Designing a nanobody against the DNA repair enzyme Nei2

An arginine sits in a loop of the target, DNA-(apurinic or apyrimidinic site) lyase Nei2, between a second arginine and a cysteine. It offers a binder a positive charge, hydrogen bond donors and a hydrocarbon stalk.

Target sequence: MPEGDTVFHTAAALRAALEGKTLTRCDVRVPRYATVDLSGAVVDEVLSRGKHLFIRAGSASIHSHLKMEGAWRIGHTKVAPHRIRIVLETADTRAIGIDLGILEVLDRGTDMDAVAYLGPDLLGPDWEPRVAADNLAADPDRPLAQALLDQRVMAGVGNVYCNELCFVFGRLPTAPVGTLKDPLRVVQRARDMLWLNRSRWNRTTTGDTRNGRQLWVYGRAGEPCRRCGTLIQTDRGGERVTYWCPVCQTAS

Starting nanobody sequence: EVQLVESGGRLVRTGGSLRLSCAASGRTSDIDVMGWFRQAPGKEREVVAAINWESGVTWHADFVKGRFTISRDNAKNTVYLQMNSLKPEDTAVYYCAAIILDSDEPGYDYWGQGTQVTVSS

All structures and binding effects described here are computed predictions, not laboratory measurements. Each step edits the working design, meaning the best nanobody so far, and is judged against it.

1. Problem: What does I99T do in the binder's CDR3 loop? Solution: Predicted affinity falls sharply. Ile99 rests against the target's Arg227 and Cys228, whereas the threonine variant cannot be placed reliably. A smaller, more polar side chain probably covers this patch poorly.

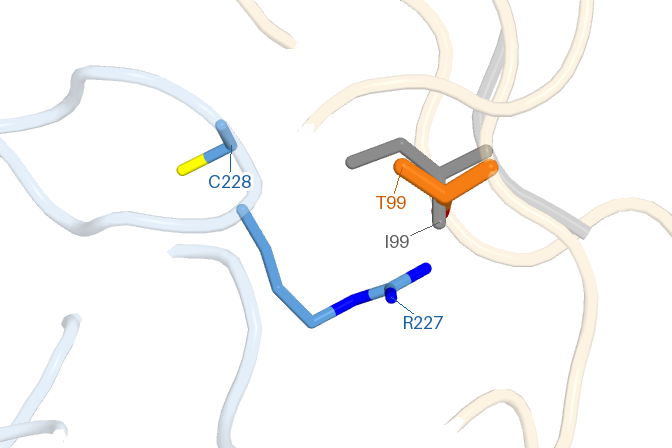
I99T is shown beside target Arg227 and Cys228, with the old side chain gray, the new one orange and target residues blue. Each close-up shows one of several predicted models, with close polar atoms joined by dashes; a bond that most other predictions lack is treated as absent in the text.

2. Problem: How does V57K+I99R fare? Solution: It is predicted to weaken binding greatly, and no dependable complex emerges. Val57 in CDR2 only grazes the target's Pro246 and Val247, while arginine at binder position 99 would bring positive charge toward target Arg227. Repulsion is plausible, though either edit could contribute.

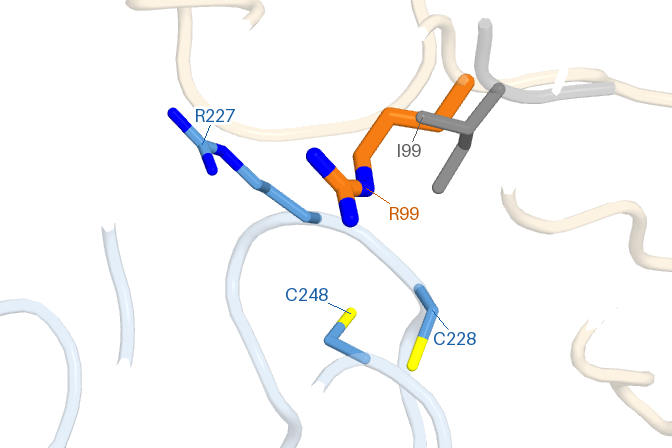
I99R is shown with target Arg227, Cys228 and Cys248.

3. Problem: What about I99R+D104E? Solution: This pair is far inferior by the score, again without a trustworthy structure. Binder Asp104 lightly brushes the target's Arg189 and Trp216, and glutamate keeps its charge, so suspicion falls mainly on the recurring arginine.

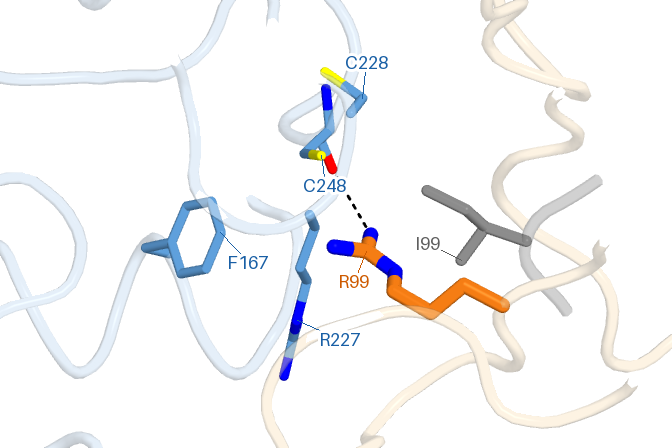
I99R is shown among target Phe167, Arg227, Cys228 and Cys248.

4. Problem: What follows from D32M+E105D? Solution: The modelled interaction gets much weaker, and its geometry becomes uncertain. Asp32 in CDR1 forms a salt bridge with target Arg227 that neutral methionine cannot make. That loss may matter more than shortening binder Glu105, which only skims the target's Trp216 and Arg227.

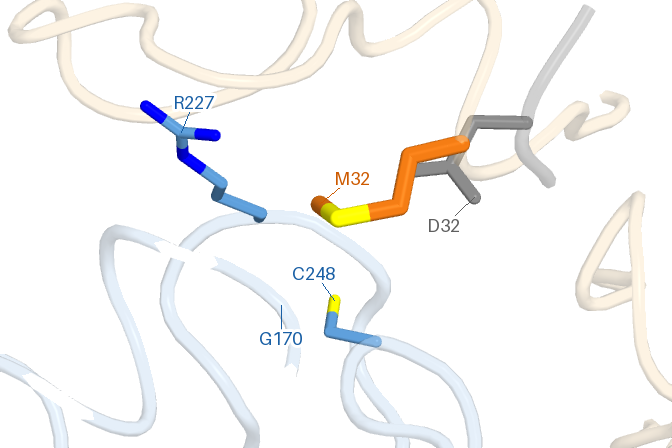
D32M is shown with target Gly170, Arg227 and Cys248.

5. Problem: How does T58S+E105K compare? Solution: Predicted affinity rises, and both edits enter the working design. Before and after, binder position 58 in CDR2 just reaches target Val247, and position 105 in CDR3 just reaches target Trp216 and Arg227. These contacts do not explain the gain.

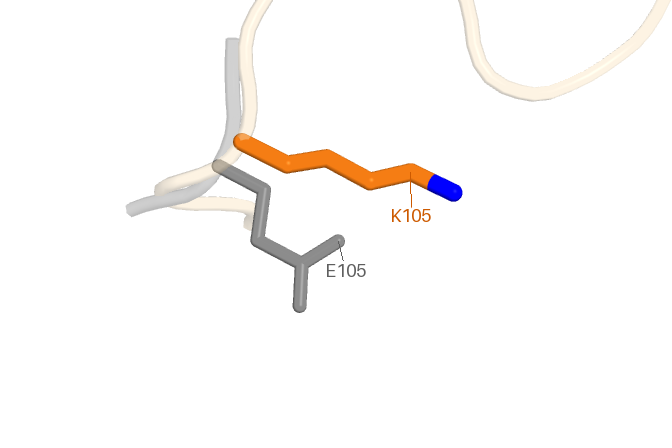
E105K is shown with no target residue close enough to draw.

6. Problem: What does A50D+Y108I do? Solution: It is predicted to diminish binding severely, leaving no reliable placement. Binder Tyr108 lies against target Cys228 and hydrogen bonds to its backbone, and isoleucine has neither its ring nor its hydroxyl. Ala50 in CDR2 borders the target's Cys228, Thr230 and Val247, where an aspartate might be buried without a countercharge.

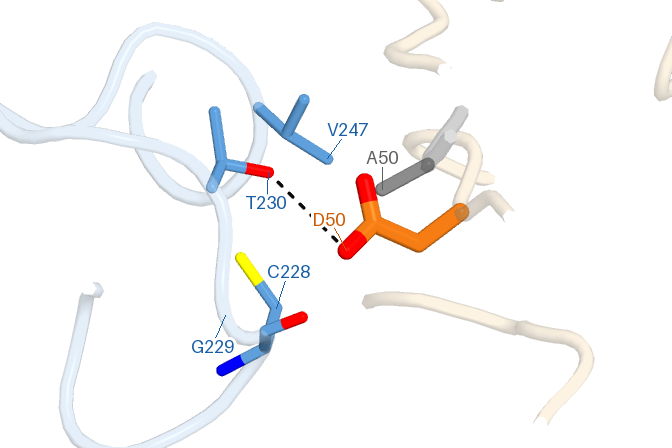
A50D is shown with target Cys228, Gly229, Thr230 and Val247.

7. Problem: What happens with I99R+L101G? Solution: Predicted affinity falls. Binder Arg99 still leans on target Arg227, but it brings like charges together and loses isoleucine's packing against target Cys228, which supports the repulsion suspected earlier. Binder position 101 has no consistent partner as either leucine or glycine.

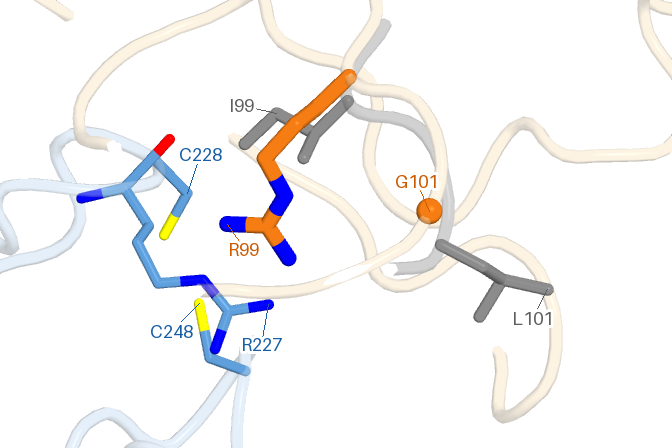
I99R+L101G is shown with target Arg227, Cys228 and Cys248.

8. Problem: Where does V33M+Y108F rank? Solution: By the score it is far inferior, with no settled binding mode. Val33 in CDR1 nestles against the target's Val247 and Cys248, where methionine may be too long. Phenylalanine keeps the ring of binder Tyr108 but lacks the hydroxyl, its likely link to the backbone of target Cys228.

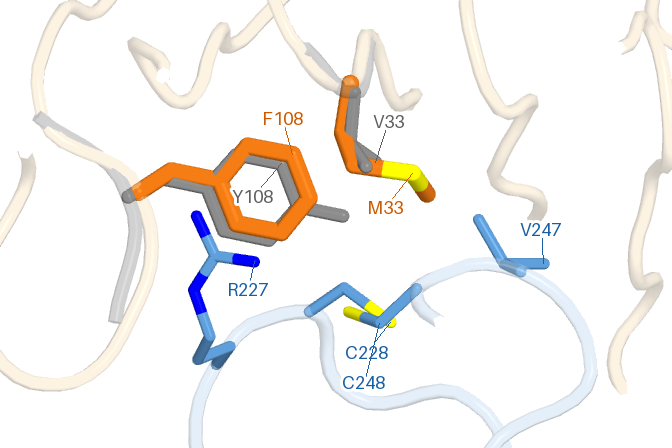
V33M+Y108F is laid onto the earlier design's pose beside target Arg227, Cys228, Val247 and Cys248.

9. Problem: What comes of N52I+Y108P? Solution: The modelled interaction gets far weaker, and the new contacts cannot be determined. Asn52 in CDR2 sits against target Val247 and hydrogen bonds to its backbone, which an isoleucine side chain cannot do. Proline removes the tyrosine that meets target Cys228 and may also distort CDR3.

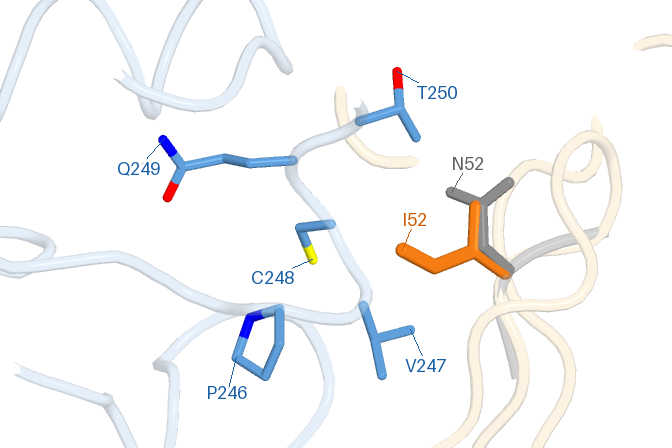
N52I is laid onto the earlier design's pose beside target Pro246, Val247, Cys248, Gln249 and Thr250.

10. Problem: What is the effect of V57I+L101Y? Solution: Predicted affinity falls steeply, and no convincing complex forms. Binder Val57 only brushes the target's Pro246 and Val247, and binder Leu101 has no lasting contact. Both edits add bulk, but the old contacts leave the loss unexplained.

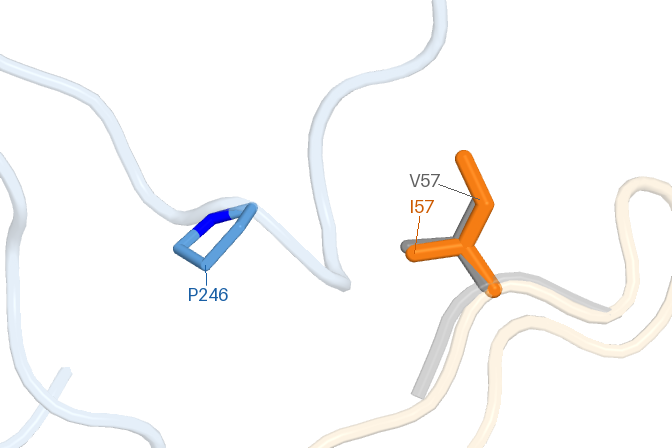
V57I is shown beside target Pro246.

11. Problem: How does I99L+G107Y fare? Solution: The pair is predicted to weaken binding greatly, leaving its placement unresolved. Leucine reshapes the side chain facing the target's Arg227 and Cys228. Binder Gly107 pairs backbone to backbone with target Arg226, an approach that a tyrosine ring might obstruct. Either edit could be responsible.

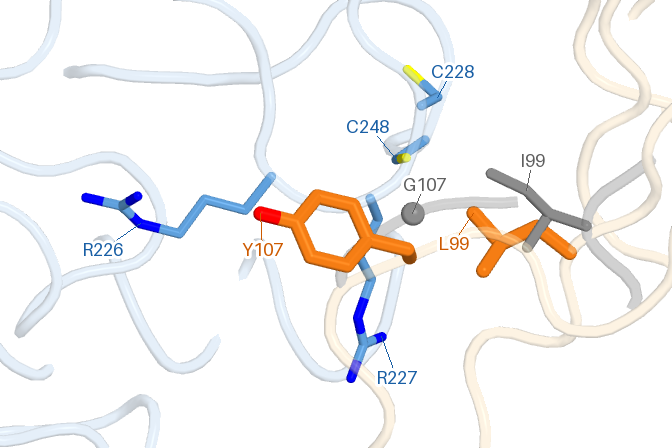
I99L+G107Y is shown with target Arg226, Arg227, Cys228 and Cys248.

12. Problem: What does D104G+G107R do to the design? Solution: It is predicted to boost binding, and both edits are carried forward. Binder position 104 gives up the salt bridge it has by now with target Arg189, while binder Arg107 keeps the backbone bond to target Arg226 and adds one to Arg227. Elsewhere, binder Leu101 gains a backbone hydrogen bond to target Arg227 and packing against Cys248, and binder Glu54 pairs with target Arg171. In exchange, the binder's Asp32 loses its bridge to target Arg227, and its Trp59 leaves target Leu231. The spread of changes suggests that CDR3 settles differently.

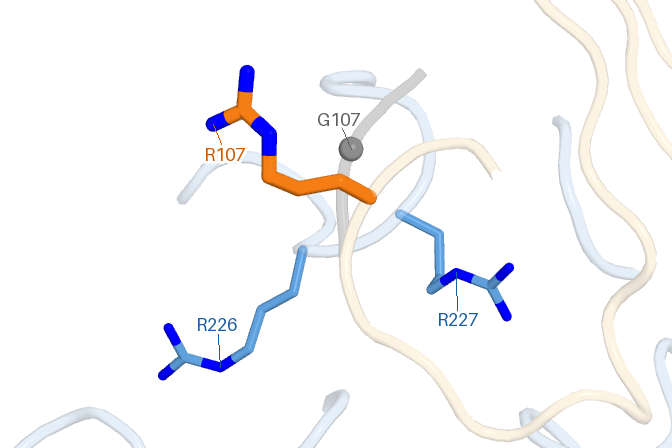
G107R is shown with target Arg226 and Arg227.

13. Problem: What about S55T+K105T? Solution: The modelled interaction gets much weaker, with no dependable structure. The backbone of binder Lys105 now hydrogen bonds to target Arg227, and branched threonine may disfavor that loop shape. Ser55 in CDR2 merely grazes target Thr250, but its edit cannot be excluded as a cause.

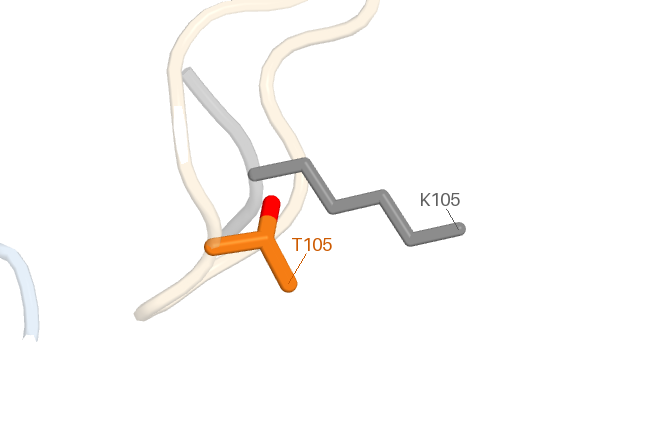
K105T is shown with no target residue near enough to draw.

14. Problem: What happens with R107G alone? Solution: Predicted affinity rises, and glycine returns to the working design. Binder position 107 keeps its backbone bonds to the target's Arg226 and Arg227, so these need no arginine side chain, and binder Ser103 gains a hydrogen bond to Arg227. Only D104G now separates this design from that of step 5, so it earns the credit for step 12, perhaps by letting the loop bend more freely.

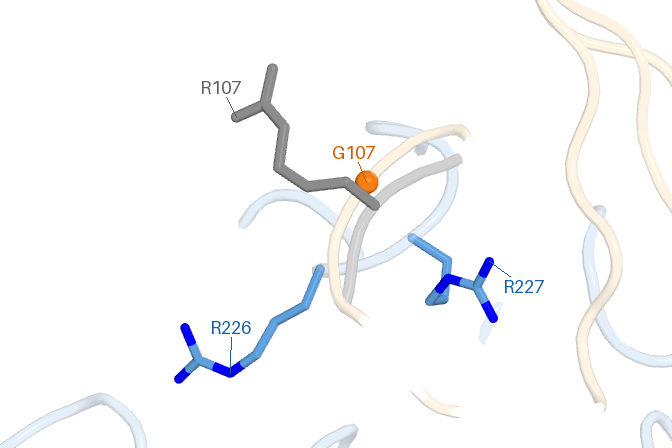
R107G is shown with target Arg226 and Arg227.

15. Problem: How does V57W+W59L in CDR2 compare? Solution: It is far inferior by the score. Binder Trp57 gains packing against the target's Pro246 and Val247, plus a hydrogen bond to the Pro246 backbone. However, binder Trp59 covers target Gly229 and Thr230 while leucine reaches only Thr230, and binder Tyr108 loses its bond to target Cys228. The losses apparently outweigh the new contacts.

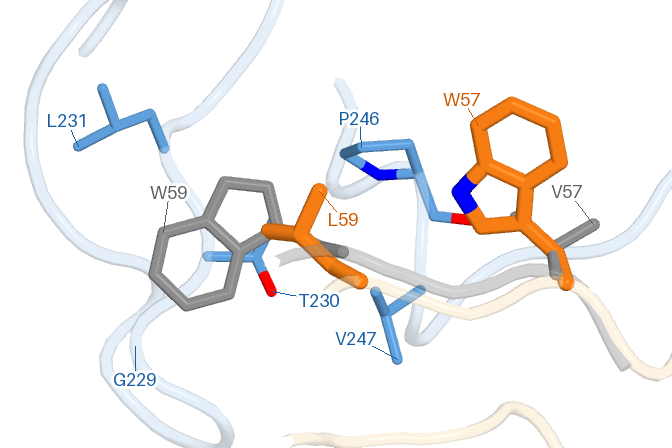
V57W+W59L is shown with target Gly229, Thr230, Leu231, Pro246 and Val247.

16. Problem: What follows from L101F+K105D? Solution: These edits are predicted to diminish binding greatly. Binder Leu101 bonds through its backbone to target Arg227 and rests on Cys248, whereas phenylalanine holds neither. Binder position 105 also loses its backbone bond to Arg227, and the binder's Ser103, Gly107 and Asp109 lose their links to that arginine.

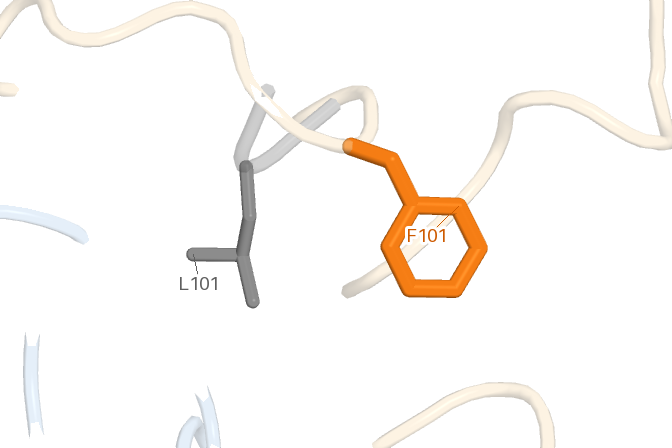
L101F is shown with the old binder laid onto the new pose and no target residue close enough to draw.

17. Problem: What does L101Y do by itself? Solution: Predicted affinity falls sharply. Tyrosine keeps neither of leucine's contacts with target Arg227 and Cys248, and the binder's Ser103, Lys105 and Gly107 lose their hydrogen bonds to Arg227. Added packing of binder Trp59 against target Leu231, and of binder Pro106 against target Arg226, does not compensate. An aromatic ring here probably disrupts the loop's fit, which could also account for steps 10 and 16.

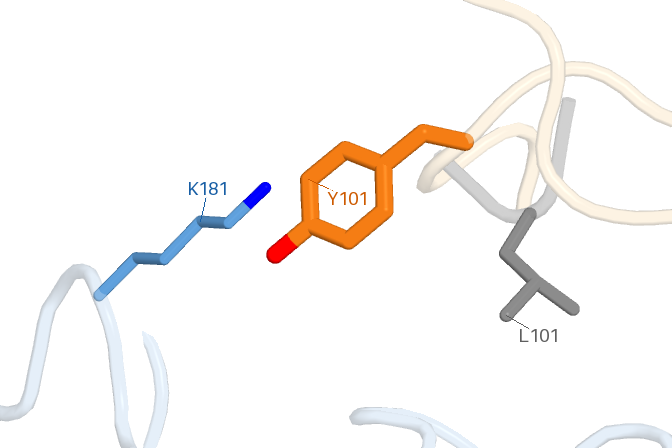
L101Y is shown near target Lys181, with the old binder laid onto the new pose.

The best design overall comes from step 14. It carries T58S+D104G+E105K, and its predicted affinity is far above that of the start.

Final sequence: EVQLVESGGRLVRTGGSLRLSCAASGRTSDIDVMGWFRQAPGKEREVVAAINWESGVSWHADFVKGRFTISRDNAKNTVYLQMNSLKPEDTAVYYCAAIILDSGKPGYDYWGQGTQVTVSS

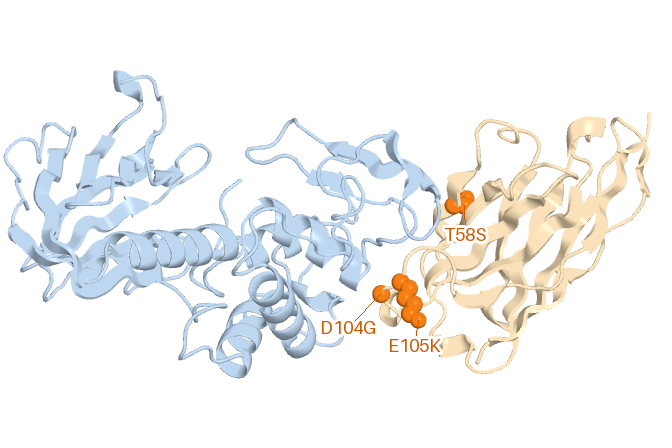
The final complex is shown with the target pale blue, the binder pale orange and side chains that differ from the start as orange spheres.

The predictions favor a binder whose CDR3 wraps around target Arg227. In the confidently modelled final interface, that arginine meets the backbones of binder Ile100, Leu101, Lys105 and Gly107, a hydrogen bond from Ser103 and a salt bridge from Asp109. Glycines at binder positions 104 and 107 appear to suit this shape, and binder Asp102 adds a salt bridge to target Arg185.

Around this center, the favored binder has aliphatic Val33, Ile99 and Leu101 against the target's cysteines, and aromatic Trp59 over target Gly229 and Thr230. Its Asn52 and Tyr108 supply hydrogen bonds to the backbones of target Val247 and Cys228, respectively. The predictions argue most clearly against threonine or arginine at binder position 99 and aromatic rings at 101. Replacing binder Val33, Asn52, Trp59 or Tyr108 also looks risky, although that evidence comes only from paired edits.